Mutating an antibody Fv against a DUF739 family protein

The target was a DUF739 family protein, or possibly one domain of it, and the binder was an antibody Fv with a heavy chain (HC) and a light chain (LC).

Target sequence: MGYTYDKLRGRIIEKYGSQEKYADVLGISTNSLSKKMTGKTGFSQKDITIWADLLNIDKAEYGEYFFN

Starting design: VH: EVQLVESGGGLVKPGGSLRLSCAASGFKRPNLVDHWVRQTPEKRLEWVATIGVLGEYTYFPDSVKGRFTISRDNAKNSLYLQMNSLRAEDTAVYYCARADVKNGEKFIAFIKVWGQGTTVTVSS VL: DIVMTQTPLSLSVTPGQPASISCKSSQRVKKLSNKDRLNWYLQKPGQSPQLLIYYSSDRESGVPDRFSGSGSGTDFTLKISRVEAEDVGVYYCMQSSVSQETFGGGTKVEIK

Backbone model:
């Protein structure tokens, strides 16, 4: 199933200014980040927990950001 | 306030193995981009390993790829370097190092915080 | 692979005089948000390296303003406007990407 990540993308821009900068924060390539943001690579529970911390996303908001 | 402390260095024969540990304290976040960097007897700094925030993305230079493994235990706030098939040229002081991440307007380089170093000597 | 070449290998400086260290890369250093990913570190005697400059010219918190970085592309410079006794040590430049980090060979700065 495909999720949309428009709100997540917007949060990344808000907090870090660009997806490129956020990839650097995560210590991954921009290609790897792009695969996550286009749904080619899934989000694990560990991924969501770490991303939520870095993006200041509360558990109550996970549906909006990761499961939309 | 923030601190990284390495341990596990020592004398080992060529072909041997050694596991280095790095204890992190005082950081606001348990998961940051972490590195190992070594300093040779000639005082050259050489990057050895990087582990991303997610823990499953790891990077190594060709000189150690296949011989070294980097890992992290978030519950213990600890970073590890497993070194196998050690060679004389691996003799160095090994530093763990950590990136800094700031929310908001400032973005800091990958390697900011350094430990004190632990010495590995590979000799017959 | 990117090779980082530092010159000079060493400097002997009279206190209060300026010092200048060059770092040249074999390829253009990667950019992030239009800033070159080039850092400078100082390793004082008996200590671990410490960050001085990141993104070529941005000074780390607590670093005196007598330290300045400049340059772009393949040519970078660290300047110390007035060398003090506490500035003694070995200076290293470093370029970084997610898959490769490379240090220069170091420049030792001493007081005459």
């Amino acid at each position: 199933m495909g999720y949309t990540y428009d709100k997540l993308r917007g949060r990344i821009i808000e907090k870090y200014g660009s997806q490129e900068k956020y990839a650097d924060v995560l210590g991954i390539s921009t290609n790897s980040l792009s695969k996550k943001m286009t749904g080619k690579t899934g989000f694990s529970q560990k991924d969501i927990t770490i991303w939520a911390d870095l993006l200041n996303i509360d558990k109550a908001e996970y549906g909006e950001y990761f499961f939309n | 306030e923030v601190q990284l402390v390495e341990s596990g260095g020592g004398l080992v024969k060529p072909g041997g193995s050694l596991r280095l540990s790095c204890a992190a304290s005082g950081f606001k976040r348990p998961n940051l981009v972490d590195h190992w960097v070594r300093q040779t007897p000639e005082k050259r700094l050489e990057w050895v390993a990087t582990i991303g925030v997610l823990g499953e993305y790891t990077y190594f230079p060709d000189s150690v790829k296949g011989r070294f493994t980097i890992s992290r235990d978030n519950a213990k706030n600890s970073l590890y370097l497993q070194m196998n098939s050690l060679r004389a040229e691996d003799t160095a002081v090994y530093y763990c190092a950590r990136a800094d991440v700031k929310n908001g307007e400032k973005f800091i380089a990958f390697i900011k915080v350094w430990g004190q170093g632990t010495t590995v000597t590979v000799s017959s | 692979d990117i090779v980082m070449t530092q010159t000079p290998l060493s400097l002997s400086v009279t206190p209060g005089q300026p010092a200048s260290i060059s770092c040249k890369s074999s390829q253009r250093v990667k950019k992030l948000s239009n800033k070159d990913r080039l850092n400078w570190y100082l390793q004082k005697p008996g200590q671990s390296p410490q960050l001085l400059i990141y993104y070529s010219s941005d000074r780390e918190s607590g670093v005196p303003d007598r330290f300045s970085g400049s340059g772009s592309g393949t040519d970078f410079t660290l300047k110390i406007s007035r060398v003090e006794a506490e500035d003694v040590g070995v200076y290293y430049c470093m370029q970084s990407s997610v898959s490769q980090e490379t240090f220069g060979g170091g420049t030792k700065v001493e007081i005459k």

The site spanned several target helices and a loop running from G27 to S29. It offered hydrophobic side chains at V25, L26, I28, I50 and L54, and charged ones including K21, D24, D47 and D53. Residues are numbered sequentially along each chain, without an antibody numbering scheme. All structures and effects on binding were computed with a model, and none was measured.

Trial 1. HC R29F and HC Y57L together gave a poorer predicted binder than the starting design. HC R29, in CDR-H1, had formed a salt bridge and a hydrogen bond with target D53 and rested against target L54, while HC Y57, in CDR-H2, had covered target I28 and S32. The variant could not be placed reliably on the target, so its new contacts were unknown. Losing either the charge or the tyrosine ring may have been responsible.

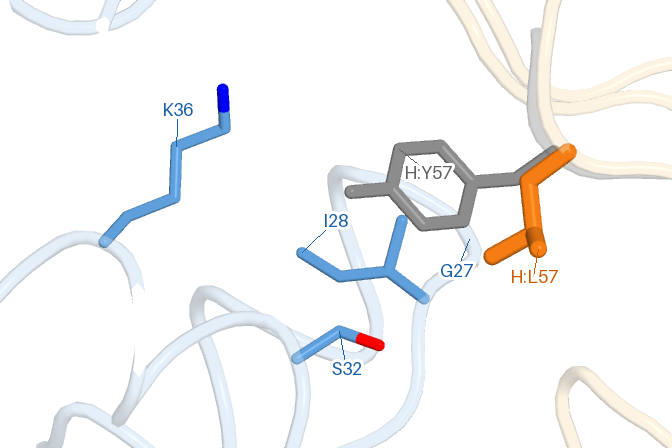
HC Y57L is overlaid on the earlier pose near target G27, I28, S32 and K36, with the old side chain gray, the new one orange and the target residues blue. Throughout, dashed lines are the polar contacts of just the one model drawn; the text goes by what most predictions agree on, which may be fewer bonds.

Trial 2. With HC Y57M alone, predicted affinity fell. No dependable binding pose emerged. Methionine is hydrophobic but narrow and flexible, and it probably could not replace the broad ring that tyrosine laid against target I28 and S32.

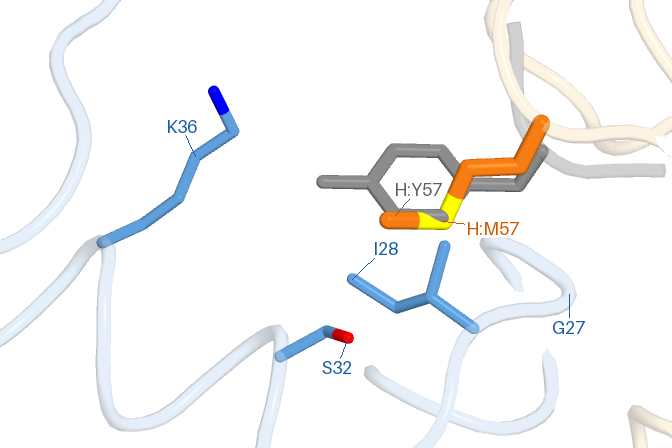
HC Y57M is shown with target G27, I28, S32 and K36.

Trial 3. Combining HC V53F with HC V101W lowered predicted affinity. HC V53, in CDR-H2, had nestled against target L26, their backbones joined by a hydrogen bond, and HC V101, in CDR-H3, had only grazed target Y16 and V25. The variant's placement was uncertain, perhaps because one or both aromatic rings needed more room than valine. The starting sequence remained the working design.

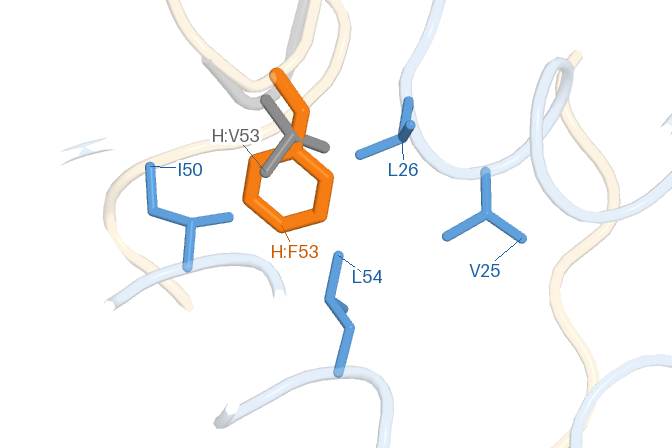
HC V53F is shown with target V25, L26, I50 and L54.

Trial 4. LC S33E, in CDR-L1, produced a better predicted binder. The serine had just reached target K21, whereas the longer glutamate brushed target Y16, G17, S18 and K21. Such light contacts explained little by themselves, but a negative charge near the lysine plausibly added attraction. The mutation entered the working design.

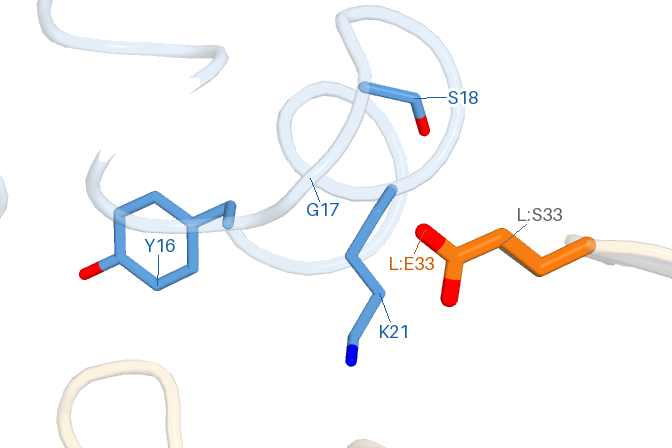
LC S33E is shown with target Y16, G17, S18 and K21.

Trial 5. When HC K106L and HC I108T were made together in CDR-H3, predicted affinity rose. HC K106 had used its backbone to hydrogen-bond to target K21; the leucine instead settled against target V25 and L54, a surface suited to a nonpolar side chain. HC I108 had leaned on target V25, while the smaller threonine only skimmed target K21, D24 and V25. Elsewhere, the backbone of HC A109 gained a hydrogen bond to target D24, and HC L54 lost its packing against target D47. The loop seemed to have found a better fit, although neither mutation could be credited separately. Both were kept.

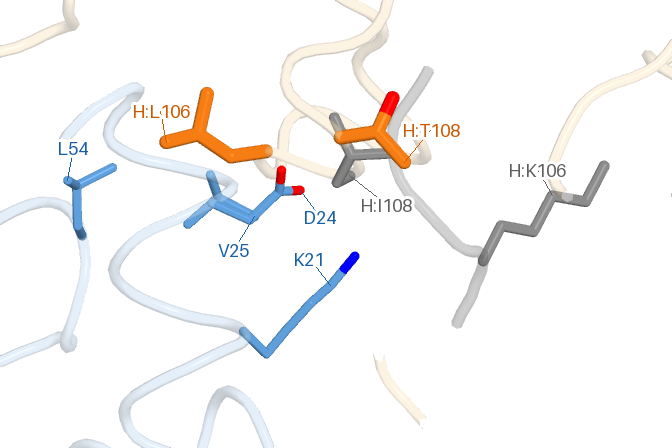
HC K106L and HC I108T are shown near target K21, D24, V25 and L54, with the old binder superimposed on the new pose.

Trial 6. LC E33M made a far poorer predicted binder. In the working design, LC E33 now lay against target K21, but with methionine there was no trustworthy pose. Since methionine has a similar reach and no charge, the result suggested that the carboxylate mattered beside this lysine. The glutamate stayed.

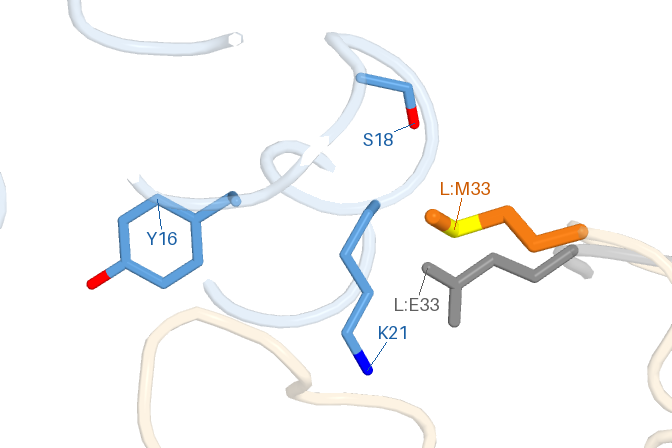
LC E33M is overlaid on the earlier pose beside target Y16, S18 and K21.

Trial 7. Pairing HC R29F with LC R37K caused a large fall in predicted affinity. HC R29 had formed a salt bridge with target D53 and packed against target L54; phenylalanine kept only a faint contact with that leucine. In CDR-L1, lysine preserved the salt bridge that LC R37 had made with target D24. The contacts therefore pointed to the HC mutation as the likelier cause, without isolating it. The pair was discarded.

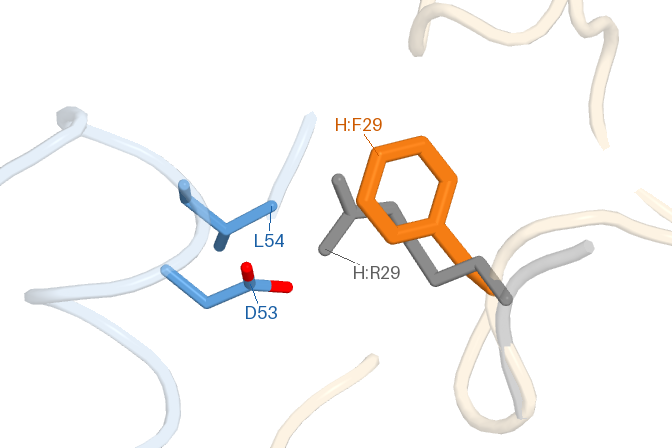
HC R29F is shown with target D53 and L54.

Trial 8. After HC A109S, in CDR-H3, predicted affinity fell steeply. The alanine had sat against target D24 while its backbone hydrogen-bonded to the same residue. Serine could in principle make that bond too, yet the variant found no convincing pose. Its added hydroxyl may have crowded a close fit or been costly to remove from water, and alanine was retained.

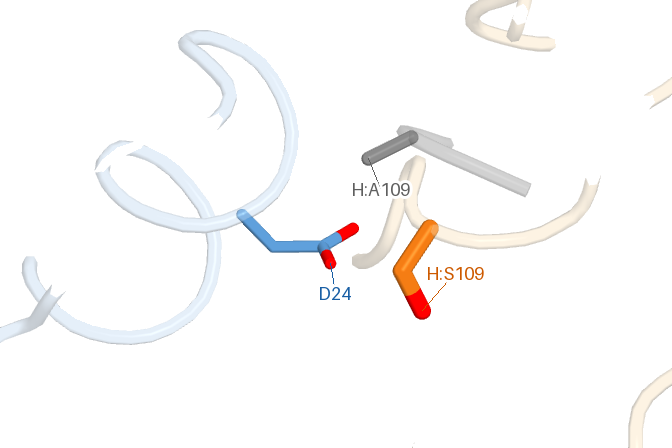
HC A109S is overlaid on the earlier pose next to target D24.

Trial 9. The variant carrying HC R29N and HC Y57Q was a much poorer predicted binder, and it was set aside. Its position on the target was unresolved. Asparagine lacked the length and charge with which arginine had engaged target D53, and glutamine had no ring to lay against target I28 and S32. Polarity alone was apparently insufficient at one or both positions.

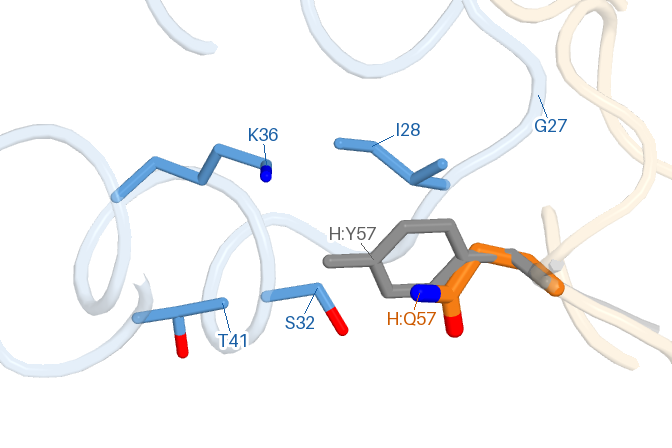
HC Y57Q is overlaid on the earlier pose near target G27, I28, S32, K36 and T41.

Trial 10. HC V53P together with LC E33D sharply reduced predicted affinity. With no reliable pose, only the old contacts offered clues. Proline restricts the backbone and has no amide hydrogen, so it may have disrupted the backbone pairing of HC V53 with target L26. Aspartate shortened the LC side chain that had rested on target K21. Either change could have contributed, and neither was kept.

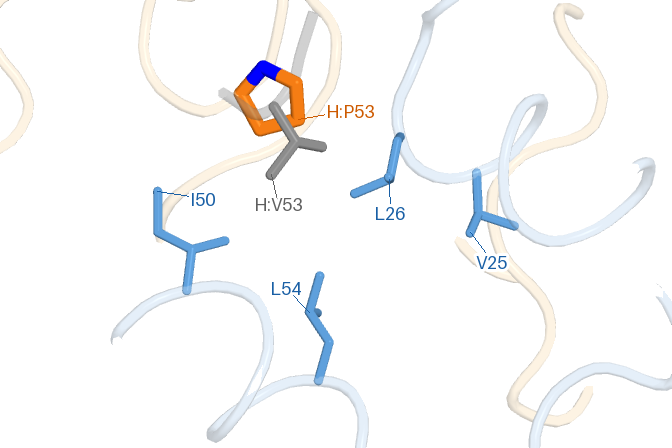
HC V53P is overlaid on the earlier pose near target V25, L26, I50 and L54.

Trial 11. HC V53L and HC L106I yielded a far poorer predicted binder, leaving the working design unchanged. The original residues had fitted against target L26 and against target V25 and L54, respectively, whereas the variant could not be positioned with confidence. Both mutations preserved hydrophobicity but moved the branch point of the side chain, so shape or size probably mattered at one position at least.

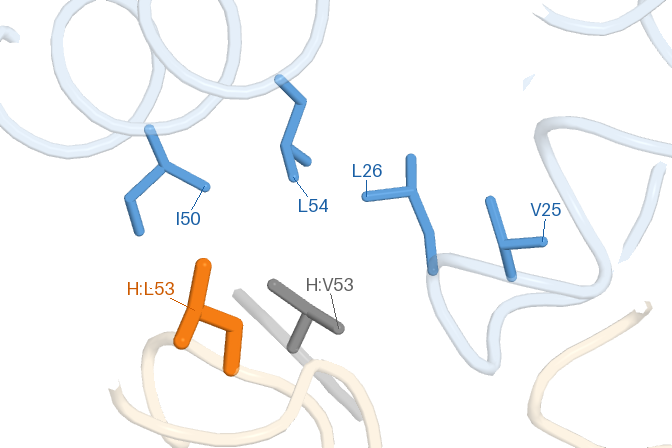
HC V53L is overlaid on the earlier pose beside target V25, L26, I50 and L54.

Trial 12. With HC Y59L and LC Y55R, predicted affinity fell a long way. HC Y59, in CDR-H2, had hydrogen-bonded to the backbone of target S29, and LC Y55, in CDR-L2, had lightly touched target K21. Neither replacement held a consistent contact, and the Fv adopted a different pose. Loss of the HC tyrosine's hydroxyl was one possible cause, and a new positive charge near target K21 was another. Both tyrosines were retained.

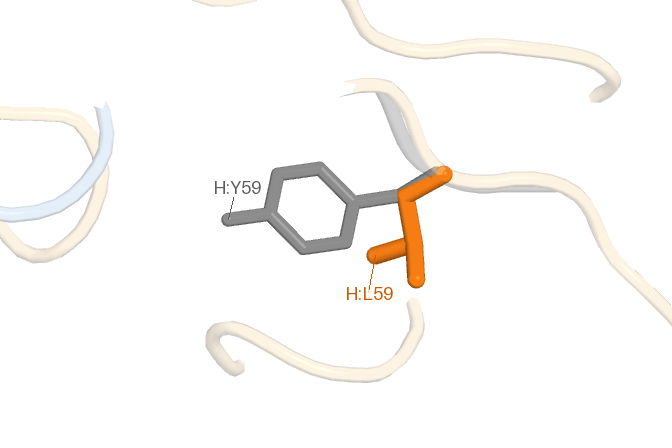
HC Y59L is shown with the old binder superimposed on the new pose and no target residue near enough to draw.

Trial 13. LC E33D on its own gave a much poorer predicted binder and was rejected. Glutamate had packed against target K21, but the aspartate variant had no well-defined pose, despite carrying the same charge and being only one methylene shorter. Taken with the serine and methionine results, this suggested that the position needed both negative charge and reach.

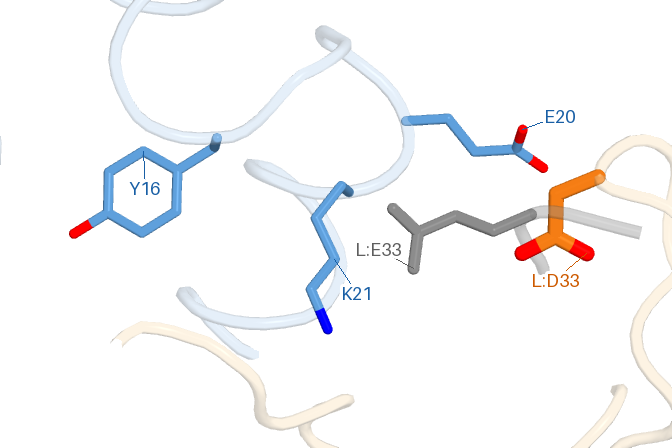
LC E33D is overlaid on the earlier pose near target Y16, E20 and K21.

Trial 14. LC R37K combined with LC E101R raised predicted affinity. Lysine maintained the salt bridge to target D24, while LC position 101, in CDR-L3, made no lasting target contact before or after. The contacts thus did not explain the gain, and both mutations joined the working design as a pair. The tolerance of lysine here added to the suspicion that HC R29F had caused the loss in trial 7.

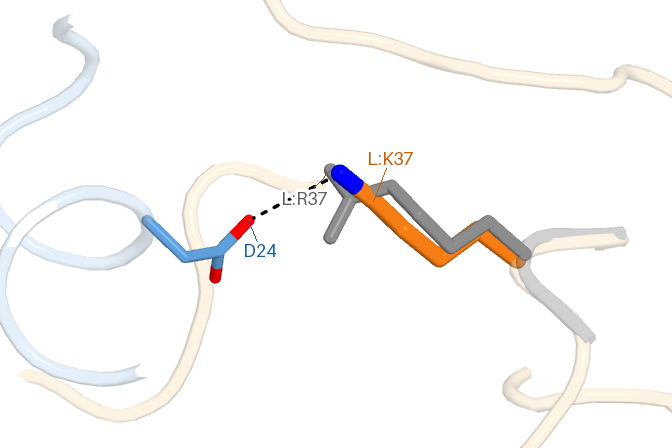
LC R37K is shown with target D24.

Trial 15. HC G52T, in CDR-H2, brought a large fall in predicted affinity. Glycine had made only glancing contact with target L26 and G27, whereas threonine pressed against target G27 and I28. HC L54 also gained packing against target D47 and W51, but LC E33 lost a salt bridge with target K21. The added side chain may have nudged the Fv enough to trade a valuable charge pair for less useful packing. Glycine was kept.

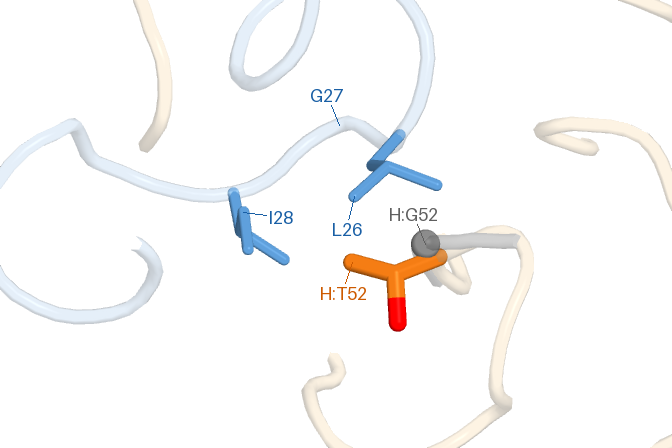
HC G52T is shown with target L26, G27 and I28.

The best design was the one from trial 14, a far better predicted binder than the start, with a confidently modelled interface. It carried HC K106L and I108T, together with LC S33E, R37K and E101R.

Final design: VH: EVQLVESGGGLVKPGGSLRLSCAASGFKRPNLVDHWVRQTPEKRLEWVATIGVLGEYTYFPDSVKGRFTISRDNAKNSLYLQMNSLRAEDTAVYYCARADVKNGELFTAFIKVWGQGTTVTVSS VL: DIVMTQTPLSLSVTPGQPASISCKSSQRVKKLENKDKLNWYLQKPGQSPQLLIYYSSDRESGVPDRFSGSGSGTDFTLKISRVEAEDVGVYYCMQSSVSQRTFGGGTKVEIK

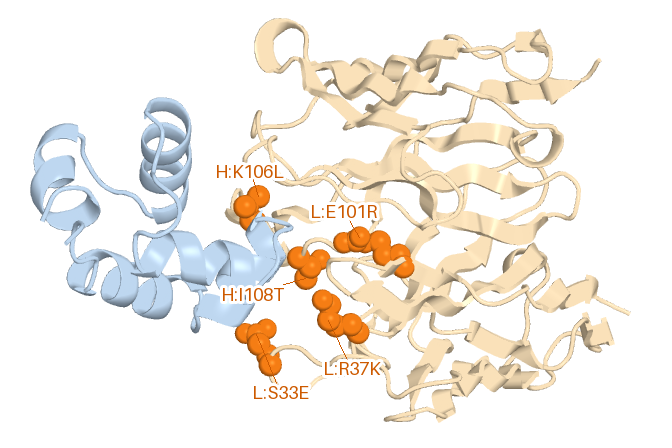
The whole final complex is shown with the target pale blue, the binder pale orange and the side chains that differ from the start as orange spheres.

Overall, the predictions favored a binder that met the target's charges with opposite ones: arginine at HC 29 for target D53, glutamate at LC 33 for target K21, and lysine or arginine at LC 37 for target D24. HC E105 also paired with target K15 in the final model, although it was never varied.

Packing appeared to depend on shape. The favored residues were valine at HC 53 against target L26, leucine at HC 106 against target V25 and L54 (accompanied by threonine at HC 108), and tyrosine at HC 57 over target I28 and S32. Hydrogen bonds involving backbone atoms linked HC V53, Y59 and A109 to target L26, S29 and D24, respectively.

The predictions argued most directly against enlarging HC G52 or A109, shortening or neutralizing LC E33, and removing the ring of HC Y57. Replacing HC R29, V53 or Y59 was also disfavored, though only paired mutations tested those positions. On this target, neither a conservative substitution nor extra contact ensured that predicted affinity would hold.